The starting design is an 82-residue helical minibinder that rests its first and third helices against archaeal large ribosomal subunit protein uL23.

Target sequence: MVLKHVLPSEKATLMIDAENKLPFVVDLRANRAEIKREVEIVFETPVKSVRTMISSKGKKKAIIEFEDEGKAKEVGTSLGIL

Starting design: SERIRKIAIAFLQANSLAEFIAFLRTMMPFTDEEQRYLRSLIGLARKRIADNPDDEDLVADGREMIAEVERLLAEDDAARNQ

The two are predicted to dock like this:
């Protein structure tokens, strides 16, 4: 499993509503292609882009931009962060 | 579909393979669409194993997930044909 959990925050809510993006904590060893594939298969929706970064605490984060409008909100609601 | 959405959430949020399999058993029998979705999750695990053959823990975890889901699908096929 590449995806670990969603990152709830005030910033996450803004990303969802304004940019159709959803932040996740992901497996440290996962690359952007693996993350994109897992999101597309698990949520059955196309992903436009994935951006990754590593925090000072050693966690890998991914920002998932969805192709379909409103999809980040739908997924975020399903996962209980909205 | 709503049932596939529930499977996706369980796949992401389960704390163990055993917990995920137990959840799947509560949803049996599956429709053809749901069986195809479960096989797509198997495909995801297979691809990750192929891309990371030297990560012994990842390979073992992926193989176990594949074996358990395939066994459950075979049980589901038998139940649907009775």
């Amino acid at each position: 499993m590449v995806l670990k959990h969603v990152l709830p925050s005030e910033k996450a809510t803004l990303m969802i509503d304004a940019e159709n993006k959803l932040p996740f904590v992901v497996d440290l060893r996962a690359n952007r292609a693996e993350i994109k594939r897992e999101v597309e298969i698990v949520f059955e929706t196309p992903v436009k882009s994935v951006r990754t970064m590593i925090s000072s605490k050693g966690k890998k984060k991914a920002i998932i931009e969805f192709e379909d409008e409103g999809k980040a909100k739908e997924v975020g609601t399903s996962l209980g962060i909205l | 579909s709503e049932r596939i959405r529930k499977i996706a959430i369980a796949f992401l949020q389960a704390n163990s393979l055993a917990e995920f399999i137990a959840f799947l058993r509560t949803m049996m029998p599956f429709t053809d669409e749901e069986q195809r979705y479960l096989r797509s999750l198997i495909g995801l695990a297979r691809k990750r194993i192929a891309d990371n053959p030297d990560d012994e823990d990842l390979v073992a975890d992926g193989r176990e997930m594949i074996a358990e889901v395939e066994r459950l699908l075979a049980e589901d096929d038998a139940a649907r044909n009775q």

Binder helix 1 covers a hydrophobic patch formed by target Met1, Leu3, Val42 and Phe43. Helix 3 follows the target helix running from Glu34 to Val42, and the loop after it reaches target Arg29. All structures and binding effects here are computed; none is measured in a laboratory. Each variant is compared with the parent sequence, meaning the best design up to that point.

## Variant 1: positions 13 and 37

The pair p.Gln13Lys/p.Tyr37Phe is predicted to impair binding. In the parent sequence, Gln13 grazes target Leu79, while Tyr37 hydrogen-bonds to the backbone of target Val42. Phenylalanine lacks the hydroxyl for that bond, a plausible cost, but the variant cannot be placed reliably and neither replacement is isolated.

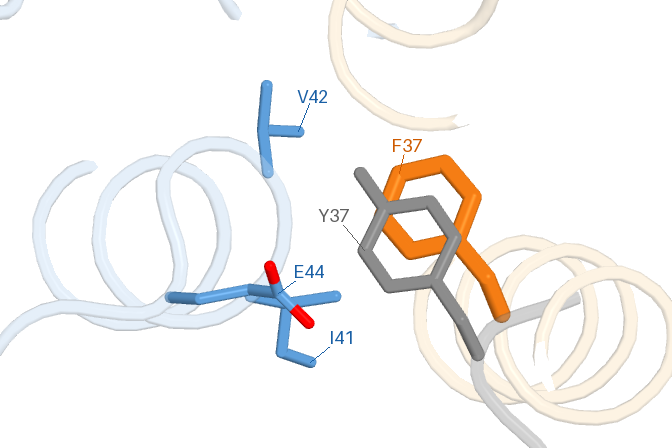
Close-up of p.Tyr37Phe, with the old side chain gray, the new one orange, and target Ile41, Val42 and Glu44 blue. These views use one predicted model apiece and draw its polar contacts as dashes; some don't hold up in repeat predictions, and the text doesn't count them.

## Variant 2: position 5

With p.Arg5Lys, predicted binding is essentially unchanged. This helix 1 position trades contact with target Ser78 for a salt bridge to target Glu74. The exchange appears about even, and Arg5 stays.

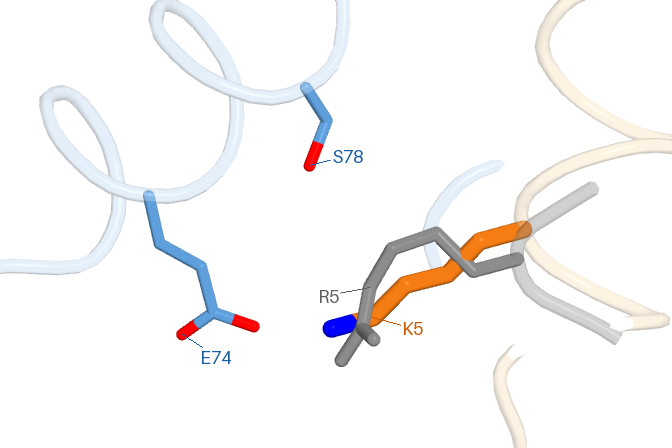
Replacement p.Arg5Lys beside target Glu74 and Ser78.

## Variant 3: position 37

The replacement p.Tyr37Arg is predicted to impair binding. Besides making its hydrogen bond, this helix 3 tyrosine lies against target Val42 and Glu44. Arginine has no dependable modelled position; it can donate hydrogen bonds, but its flexible chain may substitute poorly for a rigid ring.

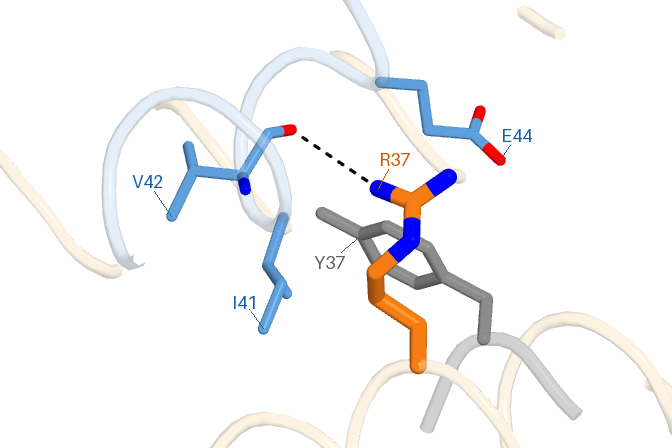
Replacement p.Tyr37Arg near target Ile41, Val42 and Glu44.

## Variant 4: positions 4 and 12

Combining p.Ile4Phe/p.Leu12Phe in helix 1 is predicted to impair binding. Ile4 only brushes target Glu44, whereas Leu12 nestles among target Met1, Leu3 and Phe43. A ring might crowd that patch, though the new arrangement is uncertain and either replacement could be responsible.

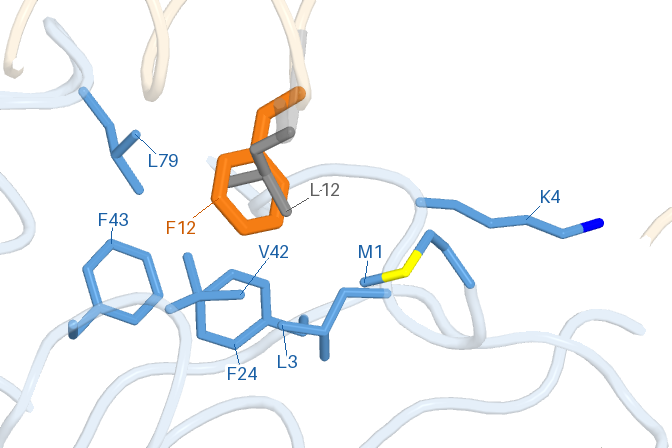
Replacement p.Leu12Phe among target Met1, Leu3, Val42, Phe43 and Leu79.

## Variant 5: positions 48 and 55

For p.Arg48Tyr/p.Asp55Glu, the prediction is impaired binding. Arg48 in helix 3 forms salt bridges with target Asp27 and Glu34, and the loop's Asp55 pairs with target Arg29. Glutamate preserves its site's charge while tyrosine does not, making position 48 the likelier cause, although no reliable complex confirms this.

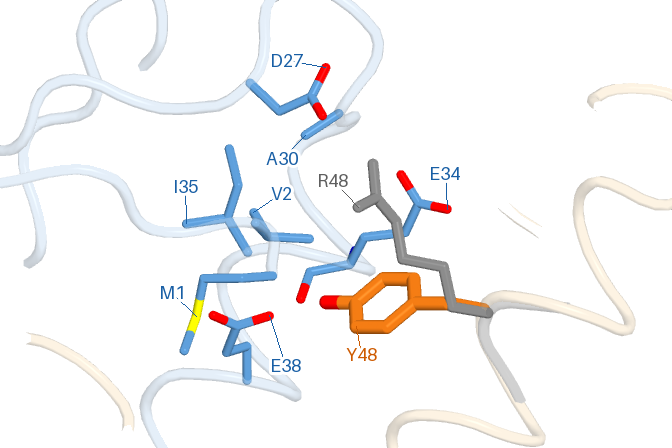
Replacement p.Arg48Tyr laid onto the parent pose, near target Val2, Asp27 and Glu34.

## Variant 6: position 51

On its own, p.Asp51Asn is predicted to impair binding. Asp51 in helix 3 sits close to target Glu34, so removing its charge should ease repulsion. Yet the variant has no trustworthy placement, and the contacts do not explain the result.

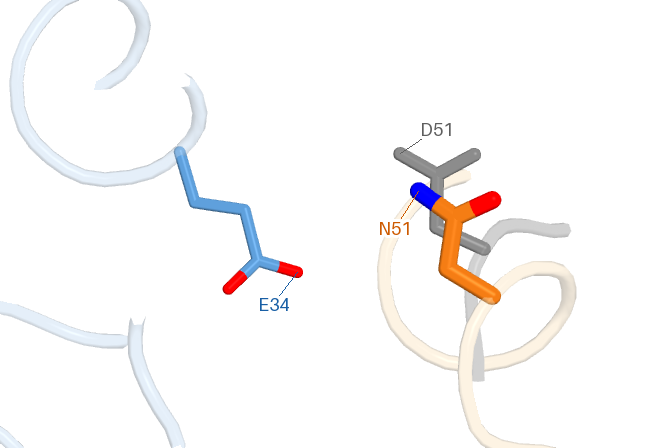
Replacement p.Asp51Asn beside target Glu34.

## Variant 7: position 55

The replacement p.Asp55Gln is predicted to improve binding greatly. The loop's salt bridge to target Arg29 becomes a hydrogen bond, and binder helix 4 joins in: Asp57 now forms a salt bridge with Arg29, and Leu58 leans against it. A neutral amide may free the arginine to engage this broader set of partners. Gln55 enters the parent sequence.

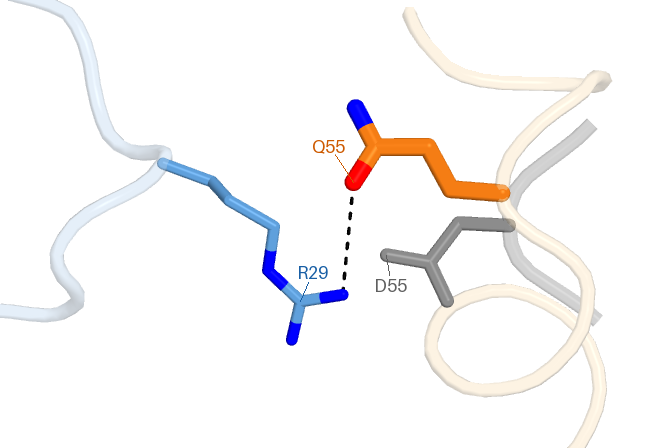
Replacement p.Asp55Gln beside target Arg29.

## Variant 8: position 57

Introducing p.Asp57Trp is predicted to impair binding severely. A bulky, neutral indole cannot reproduce the aspartate's salt bridge with target Arg29. The new geometry is unresolved, but the result suggests that this charge pair matters.

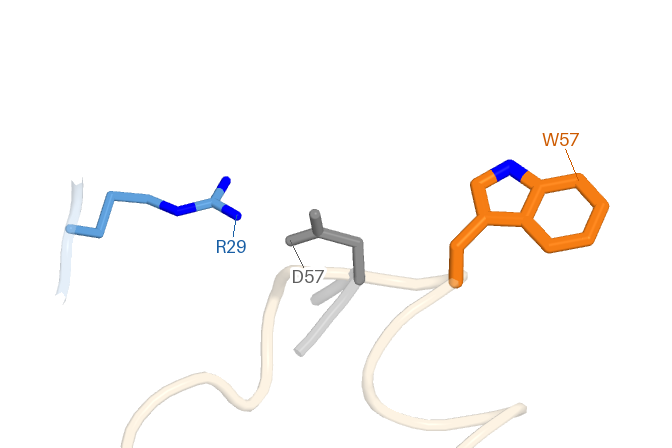
Replacement p.Asp57Trp beside target Arg29.

## Variant 9: position 40

In helix 3, p.Ser40Asn is predicted to improve binding. Serine and asparagine both make only glancing contact with target Ile41, so the contacts offer no clear reason. Asn40 is carried forward.

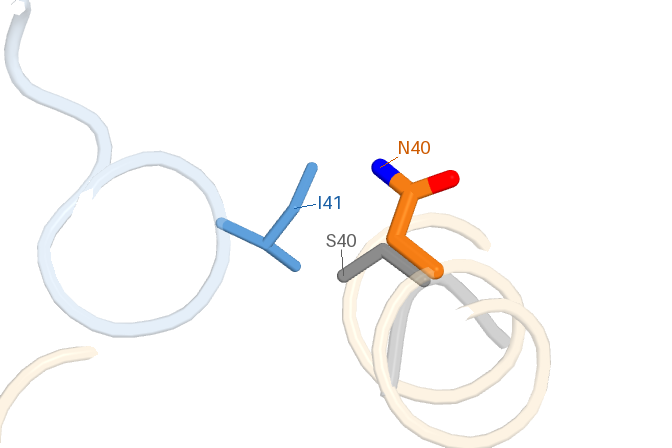
Replacement p.Ser40Asn near target Ile41.

## Variant 10: positions 41 and 48

Together, p.Leu41Phe/p.Arg48Gln are predicted to impair binding sharply. In the parent sequence, Leu41 rests on target Val42 and Arg48 bridges target Asp27 and Glu34. Added bulk, lost charge or both could be responsible, and the variant's placement is too uncertain to say.

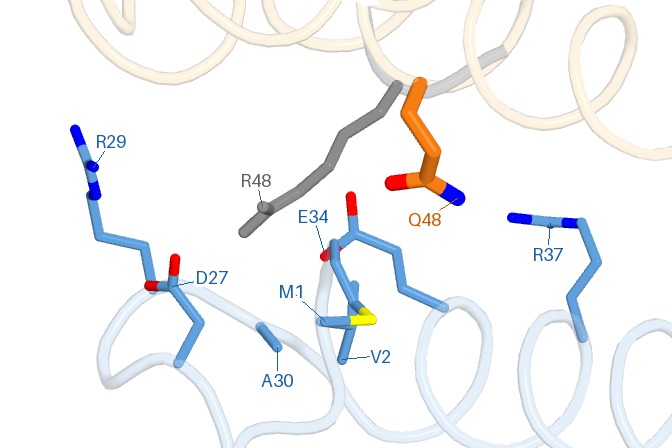
Replacement p.Arg48Gln laid onto the parent pose, near target Val2, Asp27 and Glu34.

## Variant 11: position 47

The replacement p.Lys47His leaves predicted binding about level. Both side chains lie against target Arg37. Histidine removes the close pairing of positive charges, and binder Arg5 gains a hydrogen bond to target Ser78, but no net benefit emerges. Lys47 remains.

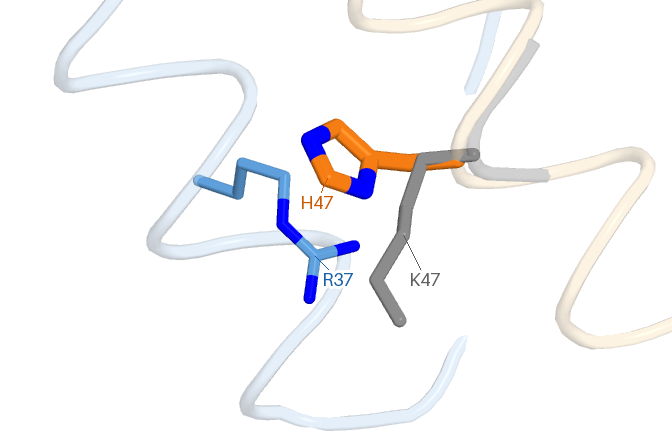
Replacement p.Lys47His beside target Arg37.

## Variant 12: positions 11 and 44

With p.Phe11Ile/p.Leu44Glu, binding is predicted to be greatly impaired. Phe11 in helix 1 covers target Met1 and Val42, while Leu44 in helix 3 meets target Arg37, Glu38 and Ile41. Isoleucine offers less surface, and glutamate would bring negative charge near Glu38. Either could hurt, but there is no credible model of the new contacts.

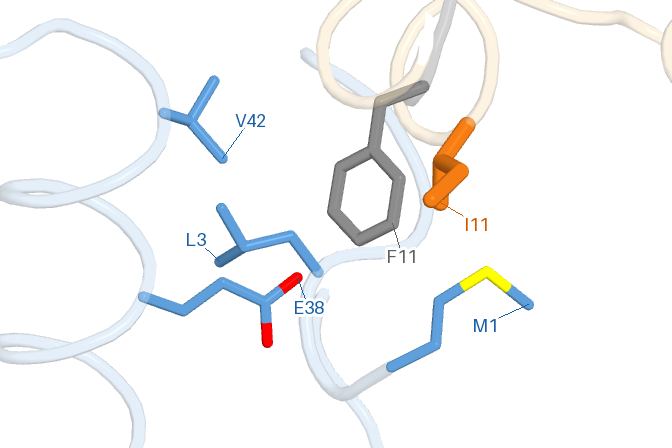
Replacement p.Phe11Ile among target Met1, Leu3, Glu38 and Val42.

## Variant 13: position 58

Predicted binding holds steady with p.Leu58Val. The shorter side chain nearly loses touch with target Arg29, while binder Gln55 settles against that arginine, perhaps compensating. The parent sequence keeps Leu58.

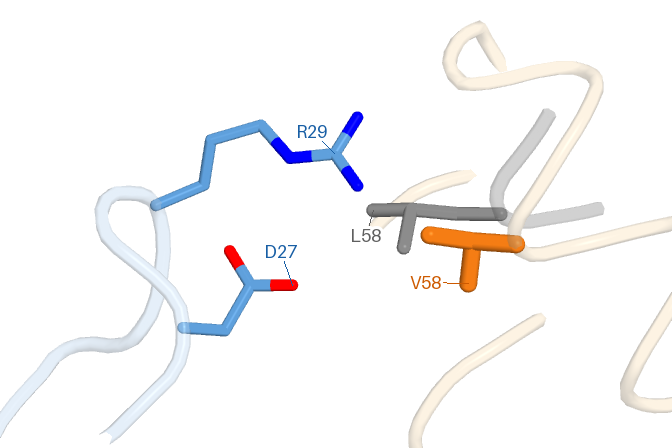
Replacement p.Leu58Val near target Asp27 and Arg29.

## Variant 14: positions 9 and 33

The pair p.Ile9Val/p.Glu33Arg is predicted to improve binding. Valine preserves the helix 1 contact with target Ser78, and neighbouring Ala8 gains one with target Phe43. In helix 3, Glu33 has no consistent partner, whereas Arg33 forms a salt bridge with target Glu44. Charge matching and closer seating may both contribute, and both replacements are kept.

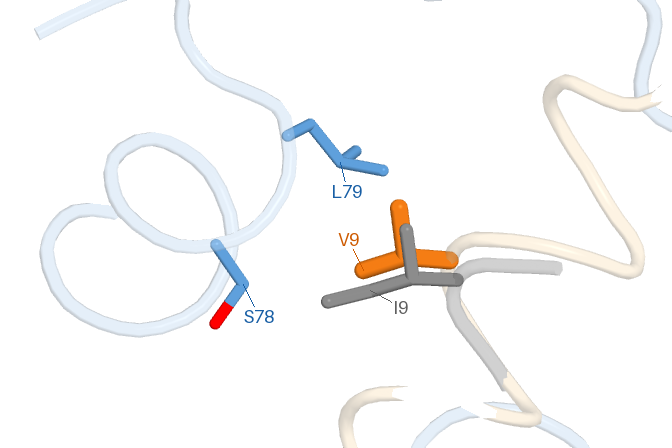
Replacement p.Ile9Val beside target Ser78 and Leu79.

## Variant 15: position 41

On its own, p.Leu41Arg is predicted to impair binding heavily. Leucine gives target Val42 a nonpolar partner. Although the variant cannot be positioned with confidence, arginine would probably put a charge where it is poorly solvated.

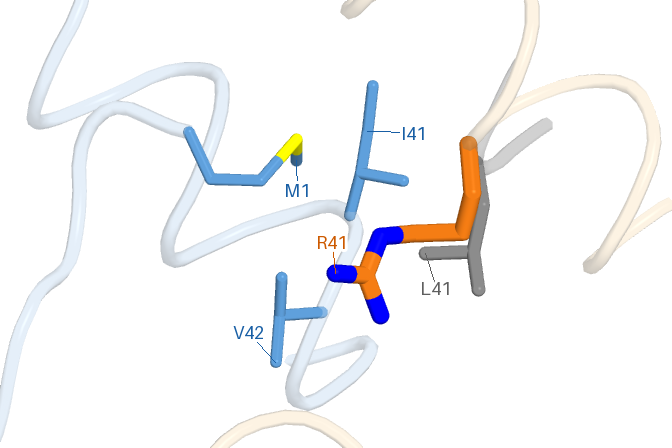
Replacement p.Leu41Arg near target Met1, Ile41 and Val42.

## Variant 16: position 13

The prediction for p.Gln13Phe is impaired binding. In the current parent sequence, Gln13 hydrogen-bonds to the backbone of target Leu79. Phenylalanine instead touches target His5, while binder Ala8 loses target Val42 and Phe43, and binder Val9 loses target Ser78. The glutamine may therefore help seat helix 1.

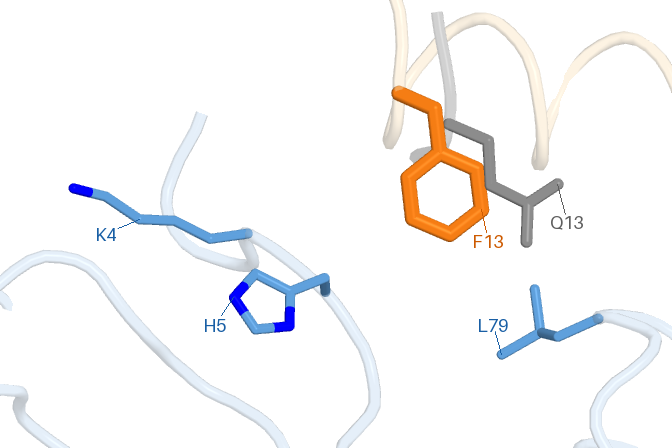
Replacement p.Gln13Phe near target Lys4, His5 and Leu79.

## Variant 17: position 48

Introducing p.Arg48Phe is predicted to impair binding. The ring lies against target Val2 and Glu34, and binder Leu44 gains contact with target Met1. However, the salt bridges to target Asp27 and Glu34 disappear, as does a hydrogen bond to the Met1 backbone. Packing apparently cannot replace these polar interactions, consistent with the paired variants carrying tyrosine or glutamine here.

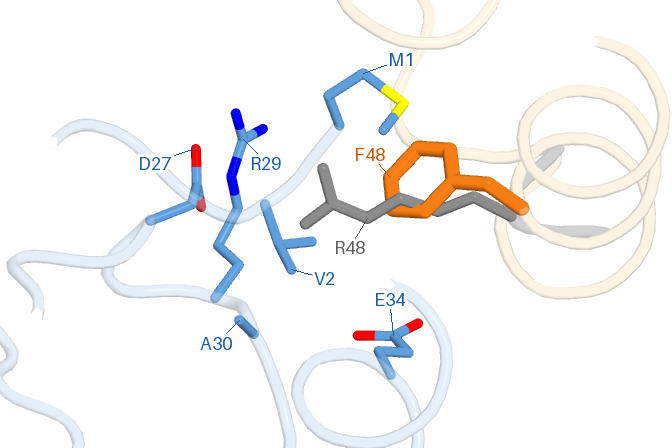
Replacement p.Arg48Phe among target Met1, Val2, Asp27 and Glu34.

## What the predictions favor

The best design carries p.Ile9Val/p.Glu33Arg/p.Ser40Asn/p.Asp55Gln. Together these are predicted to improve binding greatly over the start, with a confidently modelled interface.

Final design: SERIRKIAVAFLQANSLAEFIAFLRTMMPFTDREQRYLRNLIGLARKRIADNPDQEDLVADGREMIAEVERLLAEDDAARNQ

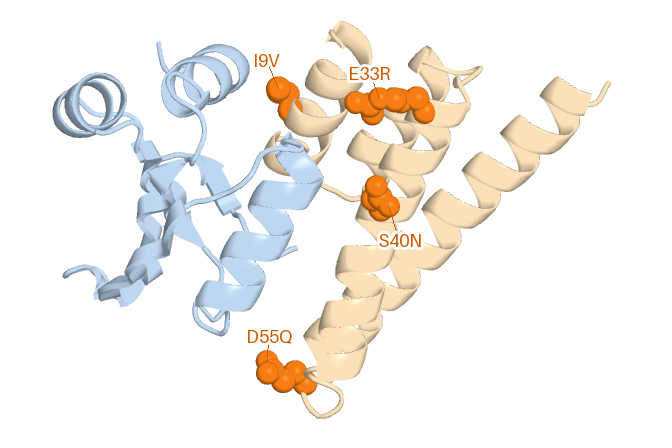
The whole final complex, with the target pale blue, the binder pale orange, and side chains that differ from the start as orange spheres.

The predictions favor a nonpolar centre. Binder Ala8, Phe11, Leu12 and Leu41 cover the patch around target Val42, and binder Leu44 lies against target Ile41. Two binder side chains bond to the target backbone beside this patch: Tyr37, which combines a ring with a hydroxyl, and Gln13, which supplies an amide.

Around that centre, they favor matched polar partners: Arg48 for target Asp27 and Glu34, and neutral Gln55 with acidic Asp57 for target Arg29. Arg33 opposite target Glu44 fits this pattern, though it is tested only alongside Val9. Binder Asn40 is favored for unclear reasons, and positions 5, 47 and 58 tolerate the replacements tried.

On the binder, the predictions argue against arginine at 37 or 41, asparagine at 51, and aromatic rings in place of the polar side chains at 13, 48 and 57.